Engineer: A leucine on one helix of the target meets two tryptophans and a phenylalanine from our starting nanobody. The target is a response regulator from Rhizobiaceae, and these are the sequences.

Target: MSTQGNTVAIVDDDPKVLEGLRDLLESRGFAVFSFNSAEDLLLDKRLATIDCLITDIAMPEMNGVELGRQTALARPELPVFYITGDLDMVSFAKSNCQSKERVFQKPFDSTALIAALKAAIFLTPI

Starting nanobody: DVQLQESGGGLVQAGGSLRLSCAASGSSSSFIVWGWWRQAPGKEREFVARIIGGENTRLADSVKGRFTISIDSAENTLALQMNRLKPEDTAVYYCFALNLRSYWGQGTQVTVSS

Backbone model:
């Protein structure tokens, strides 16, 4: 496996969350593209080349669950992970997500997130 | 507001070709993401093809090597060239485009007779 198959888009409207998540992911060997909004990702050509999406759910304008749905139209094979601090949004995301193990409540276990990302990127066909 | 309209569907014998087109009206903006999904009778919708940024294409495995997706920038239309059609390709084909929200056409029927 090439290390360049490790590109993760992260989407969160809070720049501190983006910074912390980028630092975590880069420390574990991922290349990271950061976006402050769902719209910024959807209007970016790099949507075609990322290997995984991590999105916060509670965002202004377009929430993360809707972002996951929109990206699936263009990238049905793309693994999408949802993170949230809101318990009601965890339940909502799990009912709208094809895989329950891809929804993480803040504060989340960094080791568990990284293991799940690696499994989704390297073990998923296509 | 944006409306997508498909054209080019019809009845064709197996082994034949069709070219679908999708025209956007109500907006002058280019879409970053364009594509096609299809739905056969009694089946769920399935991905067919998409193009991102006018250059990055992906096709479903079932149509690779037979279908080609492209954008006609002069006419602001998305096209799907379908060659070596099989009866399994029979479906309603839906154009979609993605900007800040998704837009869908009403669909065009493609029927491939054996």
């Amino acid at each position: 496996m090439s290390t360049q198959g490790n590109t993760v888009a992260i989407v969160d409207d809070d720049p501190k969350v983006l910074e912390g998540l980028r630092d975590l992911l880069e420390s574990r060997g991922f290349a990271v593209f950061s976006f402050n909004s769902a719209e910024d990702l959807l209007l970016d050509k790099r949507l075609a080349t990322i290997d995984c999406l991590i999105t916060d759910i509670a965002m202004p304008e377009m929430n993360g669950v809707e972002l996951g749905r929109q990206t699936a139209l263009a990238r049905p094979e793309l693994p999408v992970f949802y993170i949230t601090g809101d318990l009601d949004m965890v339940s909502f995301a799990k009912s709208n997500c094809q895989s329950k193990e891809r929804v993480f409540q803040k504060p989340f276990d960094s080791t568990a997130l990284i293991a799940a990302l690696k499994a989704a990127i390297f073990l998923t066909p296509i | 507001d944006v409306q997508l309209q498909e054209s080019g569907g019809g009845l064709v014998q197996a082994g034949g070709s069709l070219r679908l087109s999708c025209a956007a009206s109500g907006s002058s903006s280019s879409f970053i993401v364009w594509g096609w999904w299809r739905q056969a009778p009694g089946k769920e919708r399935e991905f067919v093809a998409r193009i991102i940024g006018g250059e990055n294409t992906r096709l479903a495995d079932s149509v690779k090597g037979r279908f080609t997706i492209s954008i006609d920038s002069a006419e602001n239309t998305l096209a799907l060239q379908m060659n070596r059609l099989k009866p399994e390709d029979t479906a309603v084909y839906y154009c979609f485009a993605l900007n800040l929200r998704s837009y869908w056409g009403q669909g065009t029927q493609v029927t491939v007779s054996s």

What surrounds that leucine?

Analyst: It is the target's L73, covered by the binder's W37, F96 and W104. Nearby, CDR3 reaches the target's Q70, E39 and L43, while CDR2 lies against L47, A48 and A74. Numbering runs sequentially along each chain and follows no antibody scheme. Every structure and outcome here is computed, and none has been checked by experiment.

Engineer: What does G53F, in the binder's CDR2, do?

Analyst: It is expected to reduce affinity. The glycine only grazes the target's K45, and with phenylalanine the model cannot place the binder reliably. A ring may be hard to accommodate in this design, but there are no dependable new contacts to judge by. We keep the starting sequence.

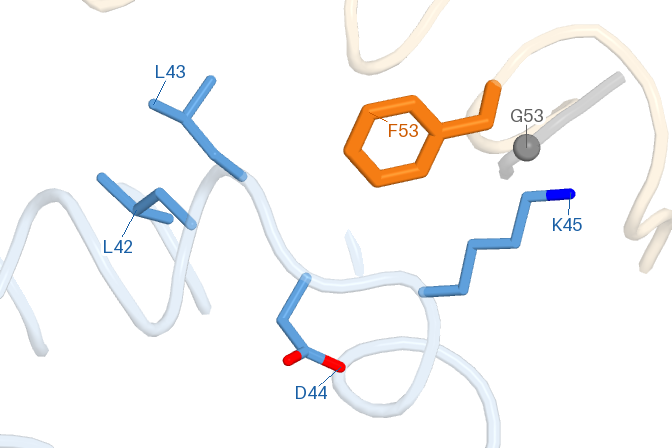
G53F near the target's L42, L43, D44 and K45, with the old side chain in gray, the new one in orange and target residues in blue. Throughout, dashed lines are the polar contacts of just the one model drawn; the text follows the consensus of the predictions, so the two can differ.

Engineer: And S102Q, in CDR3?

Analyst: Predicted affinity decreases. The serine hydrogen-bonds to the target's Q70 through both its backbone and its side chain. Glutamine is also polar, but its longer reach may not suit that close arrangement. The mutant's placement is uncertain, and serine stays.

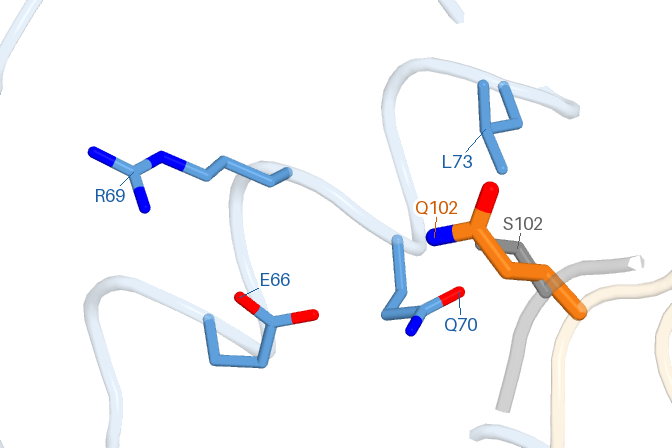
S102Q with the target's E66, R69, Q70 and L73.

Engineer: How does I52L fare in CDR2?

Analyst: It comes out behind in the prediction. The isoleucine rests against the target's L47 and A48, whereas the leucine mutant has no trustworthy binding mode. Both side chains are nonpolar and equal in size, so the position of the branch probably matters. We retain isoleucine.

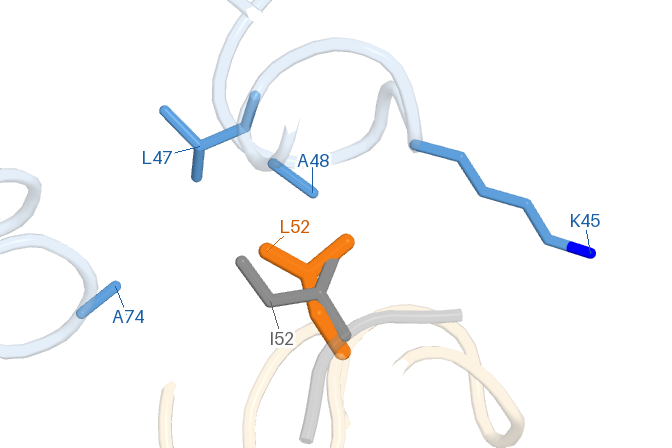
I52L beside the target's K45, L47, A48 and A74.

Engineer: What about S102D?

Analyst: That substitution is expected to enhance affinity. The serine's hydrogen bonds to Q70 give way to a salt bridge with the target's R69 and contact with L73. The target's E66 is close and also negative, but pairing with the arginine apparently outweighs that repulsion. This mutant becomes the best design so far.

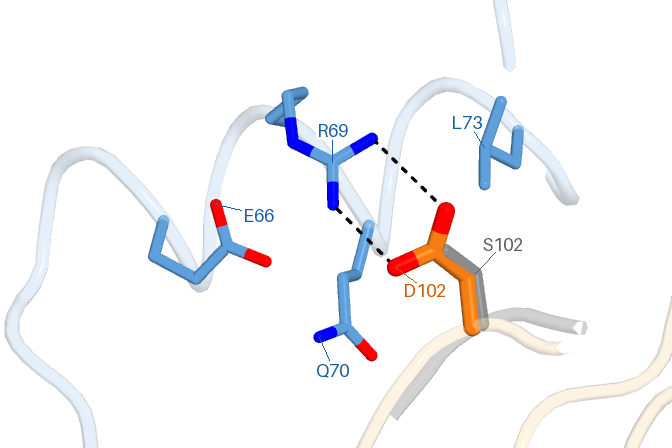
S102D among the target's E66, R69, Q70 and L73.

Engineer: With D102 in place, what does G53S do?

Analyst: Predicted affinity is essentially unchanged. Like glycine, serine just brushes the target's K45, so it seems too small to add useful surface. Elsewhere the binder's L98 picks up contact with L73, without evident benefit. The substitution is not carried forward.

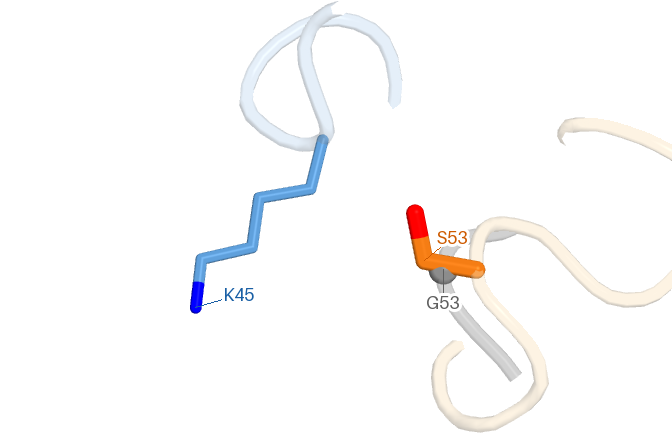
G53S next to the target's K45.

Engineer: What happens with D102T?

Analyst: Predicted affinity falls sharply. Threonine is neutral and cannot replace the aspartate's salt bridge to R69, and the model loses any clear placement of the binder. Alongside the serine and glutamine results, this suggests that negative charge counts for more here than polarity alone. D102 stays.

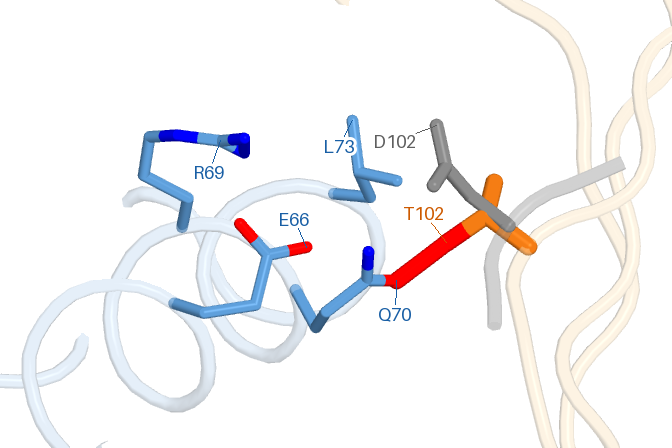
D102T with the target's E66, R69, Q70 and L73.

Engineer: And L100W, in CDR3?

Analyst: Predicted affinity is lower. The leucine lies against the target's E39 and L43. Tryptophan keeps E39 but trades L43 for E61, and the binder's V33 loses touch with A74. The bulky ring seems to give up a good nonpolar partner and disturb the fit elsewhere, so we keep leucine.

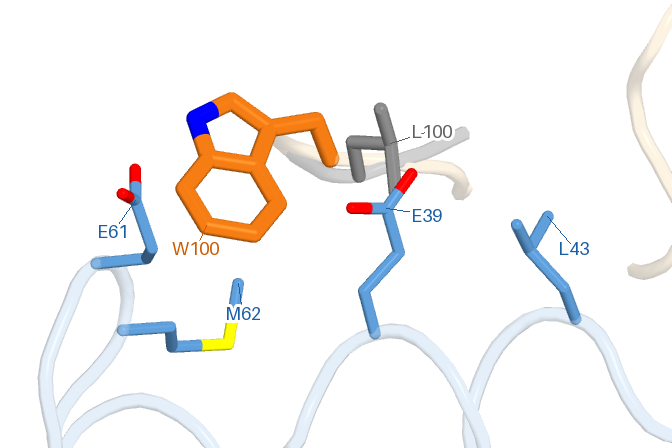
L100W near the target's E39, L43, E61 and M62.

Engineer: How about F96Y, at the base of CDR3?

Analyst: It comes out far behind in the prediction. The phenylalanine sits against the target's L73, and with tyrosine the complex is no longer predicted with confidence. The only addition is a hydroxyl, which may be crowded or lack a hydrogen-bonding partner in this nonpolar spot. F96 remains.

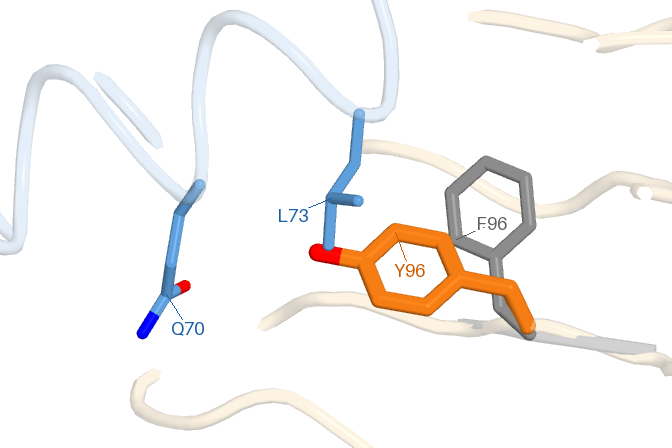
F96Y laid onto the earlier design's pose, with the target's Q70 and L73.

Engineer: What does L100E do?

Analyst: It is expected to reduce affinity greatly. Glutamate would remove leucine's nonpolar contact with L43 and bring a negative charge toward the target's E39. Either could hurt, though both are inferences, since the mutant's binding mode is unresolved. We discard it.

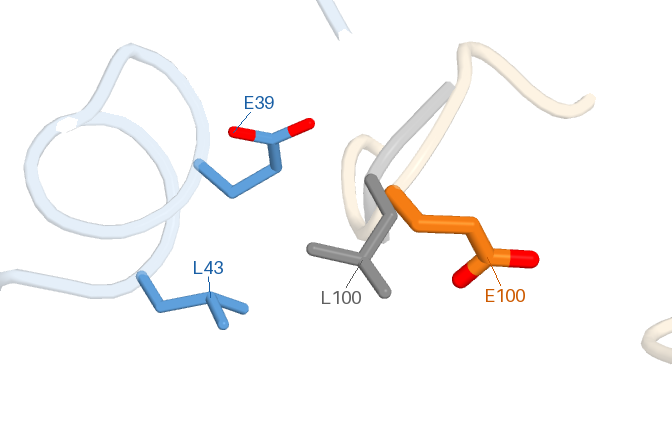
L100E beside the target's E39 and L43.

Engineer: And R58Y, in CDR2?

Analyst: This one comes out ahead in the prediction. The arginine forms a salt bridge with the target's E77 in the starting design, but in the best design so far it hardly reaches that residue. Tyrosine's contact with E77 is just as faint, so the contacts don't explain the gain. Y58 joins D102 in the best design so far.

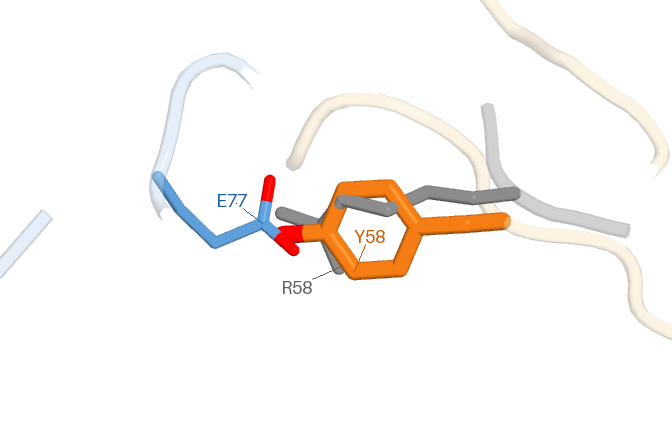
R58Y near the target's E77.

Engineer: On that background, what about L100A?

Analyst: Predicted affinity is much lower. Here the leucine contacts E39 and L43, and its backbone hydrogen-bonds to the target's Q70. Alanine could in principle keep the backbone bond, but a methyl group probably leaves too much space unfilled. The model finds no convincing fit, and leucine stays.

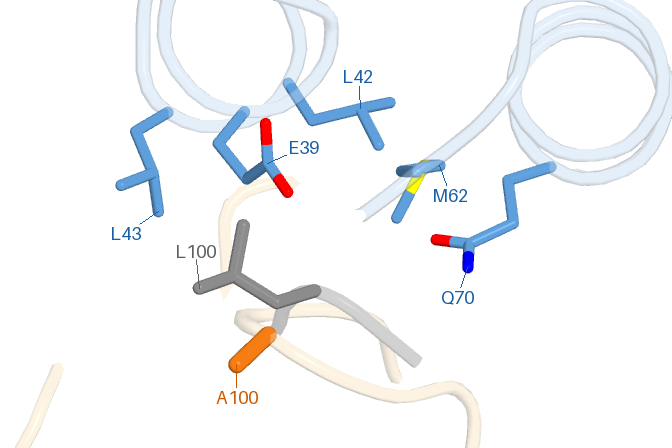
L100A laid onto the earlier design's pose, with the target's E39, L42, L43, M62 and Q70.

Engineer: How does L98T, also in CDR3, turn out?

Analyst: Predicted affinity decreases steeply. The leucine leans on the target's Q70, in the same helix as L73. Threonine is shorter and more polar and may fail to cover that surface, although the mutant's position is too uncertain to show it. We keep L98.

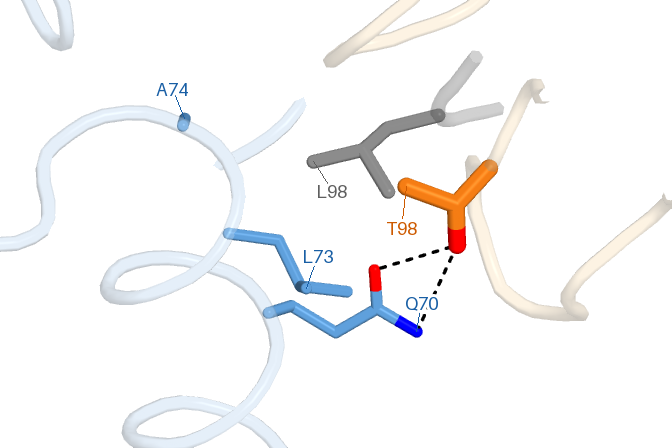
L98T with the target's Q70, L73 and A74.

Engineer: What about R50K, in CDR2?

Analyst: The mutant falls far behind in the prediction. The arginine touches the target's A74 and hydrogen-bonds to its backbone, despite the like charge of R75 nearby. Lysine keeps the positive charge, yet yields no reliable complex. Arginine's reach and its flat, hydrogen-bonding guanidinium group are likely what count, so R50 stays.

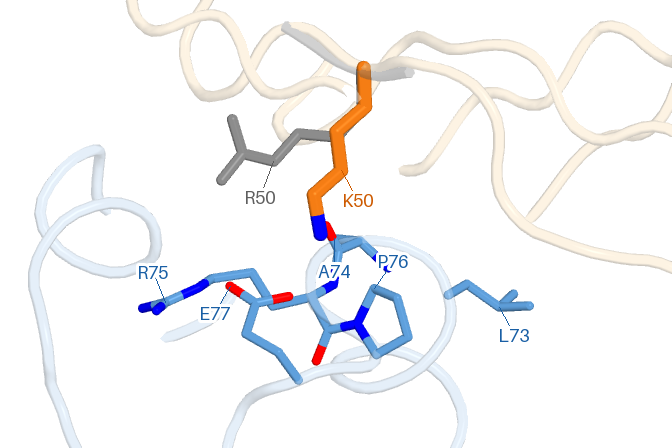
R50K laid onto the earlier design's pose, with the target's L73, A74, R75, P76 and E77.

Engineer: And L100K?

Analyst: A large decrease in affinity is predicted. Lysine might seem a natural partner for E39, but the leucine it replaces also covers L43, and the model cannot settle on a placement for the mutant. With either charge faring badly, the position appears to need nonpolar packing. Leucine is retained.

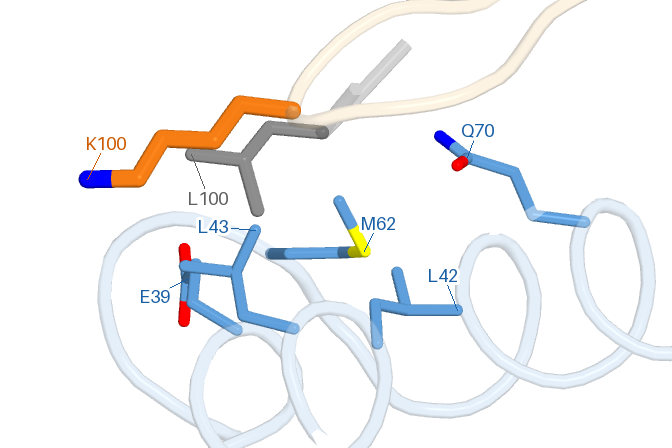
L100K laid onto the earlier design's pose, with the target's E39, L42, L43, M62 and Q70.

Engineer: What does G53F do in the design carrying D102 and Y58?

Analyst: Here predicted affinity increases greatly. Where glycine only skims K45, the ring spreads across the target's L43, D44, K45, L47 and A48. The binder's I32 gains contact with L42, R50 with P76 and I52 with A74. Meanwhile framework residue W37 loses its packing and hydrogen bond with L73, and F47 leaves P76. The binder seems to shift toward the patch under the ring. This mutant is now the best design so far.

The same substitution lowers predicted affinity in the starting design, so the background matters. D102 may steady the binder enough for the ring to find its place, but its role cannot be separated from that of Y58.

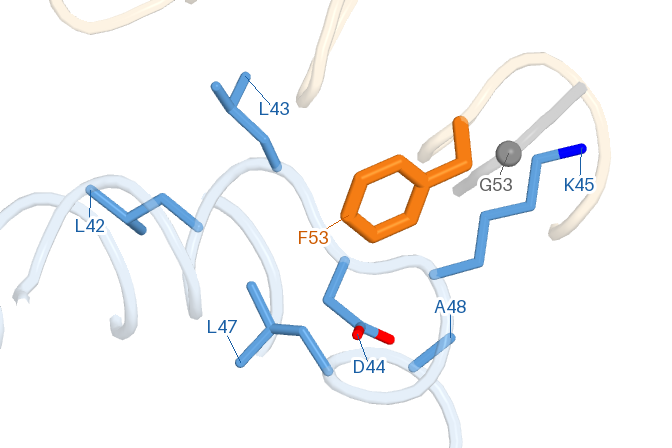
G53F with the target's L42, L43, D44, K45, L47 and A48.

Engineer: From there, what about F53K?

Analyst: Predicted affinity drops a long way. Lysine hydrogen-bonds to the backbone of L43 and touches K45, but gives up the ring's broad coverage. The binder's E55 loses a salt bridge with K45, while R50 loses P76 and I52 loses A74. The framework contacts of W37 and F47 return without making up the difference, which suggests the ring's packing is worth more. F53 stays.

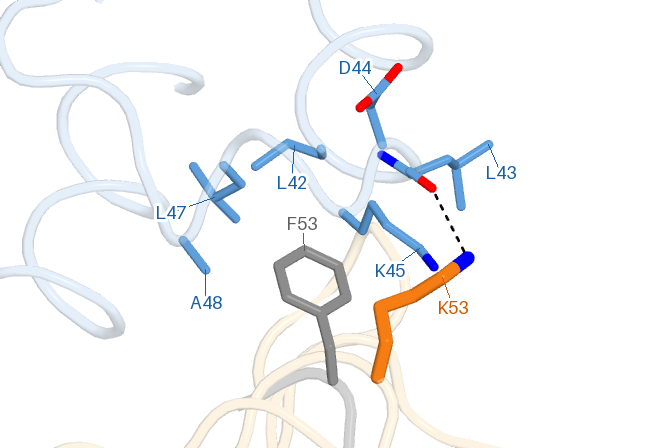
F53K with the target's L42, L43, D44, K45, L47 and A48.

Engineer: How does L100I fare?

Analyst: It is expected to reduce affinity. Leucine now contacts the target's E39, L42 and L43, with the backbone bond to Q70. Isoleucine keeps all of these and adds M62, so the contacts alone don't account for the loss. Branching nearer the backbone may fit less comfortably. We stay with leucine.

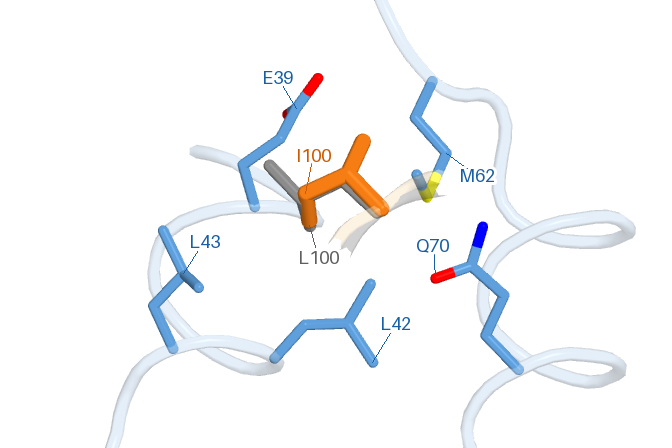
L100I among the target's E39, L42, L43, M62 and Q70.

Engineer: And L100T?

Analyst: Predicted affinity is far lower. Threonine preserves the backbone bond to Q70 and touches M62, but loses E39, L42 and L43. The backbone bond is evidently not enough without a sizeable nonpolar side chain, and the substitution is dropped.

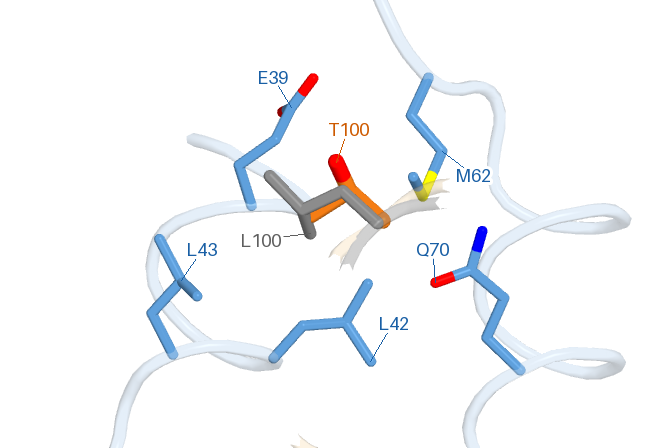
L100T among the target's E39, L42, L43, M62 and Q70.

Engineer: Which design is best overall?

Analyst: The one carrying G53F, R58Y and S102D. It comes out far ahead of the start in the prediction, with a confidently modelled interface.

Final nanobody: DVQLQESGGGLVQAGGSLRLSCAASGSSSSFIVWGWWRQAPGKEREFVARIIFGENTYLADSVKGRFTISIDSAENTLALQMNRLKPEDTAVYYCFALNLRDYWGQGTQVTVSS

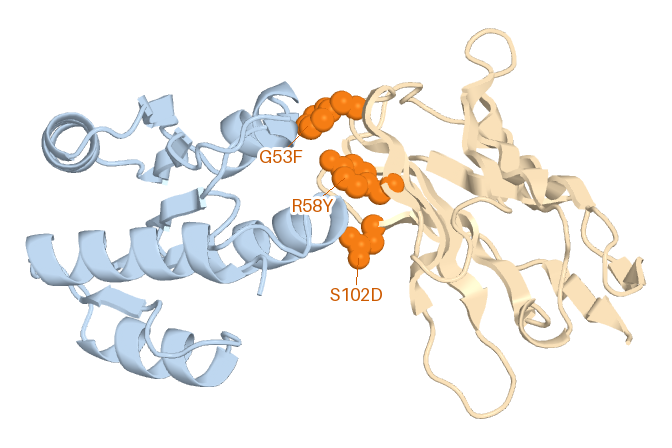
The whole final complex, with the target in pale blue, the binder in pale orange and the side chains that differ from the start as orange spheres.

Engineer: So what does this target want from a binder?

Analyst: The predictions favor nonpolar coverage of two helical patches. Around the target's L42, L43 and A48, that comes from the binder's I32, I52, F53 and L100. The ring at 53 helps only in the background with D102 and Y58. Position 100 does best with leucine, since tryptophan and isoleucine fall short and small or charged side chains fall much further. Around the target's Q70, L73 and A74, the binder's V33, F96 and L98 supply the packing.

The favored polar contacts are an aspartate at 102 facing the target's R69 and an arginine at 50 reaching the backbone of A74, accompanied by the binder's E55 pairing with K45. Tyrosine is preferred to arginine at 58, for no clear structural reason. The predictions argue against lysine at 53, threonine at 98 or 102, and even the conservative-looking I52L, R50K and F96Y. On this surface, shape appears to matter as much as chemical class.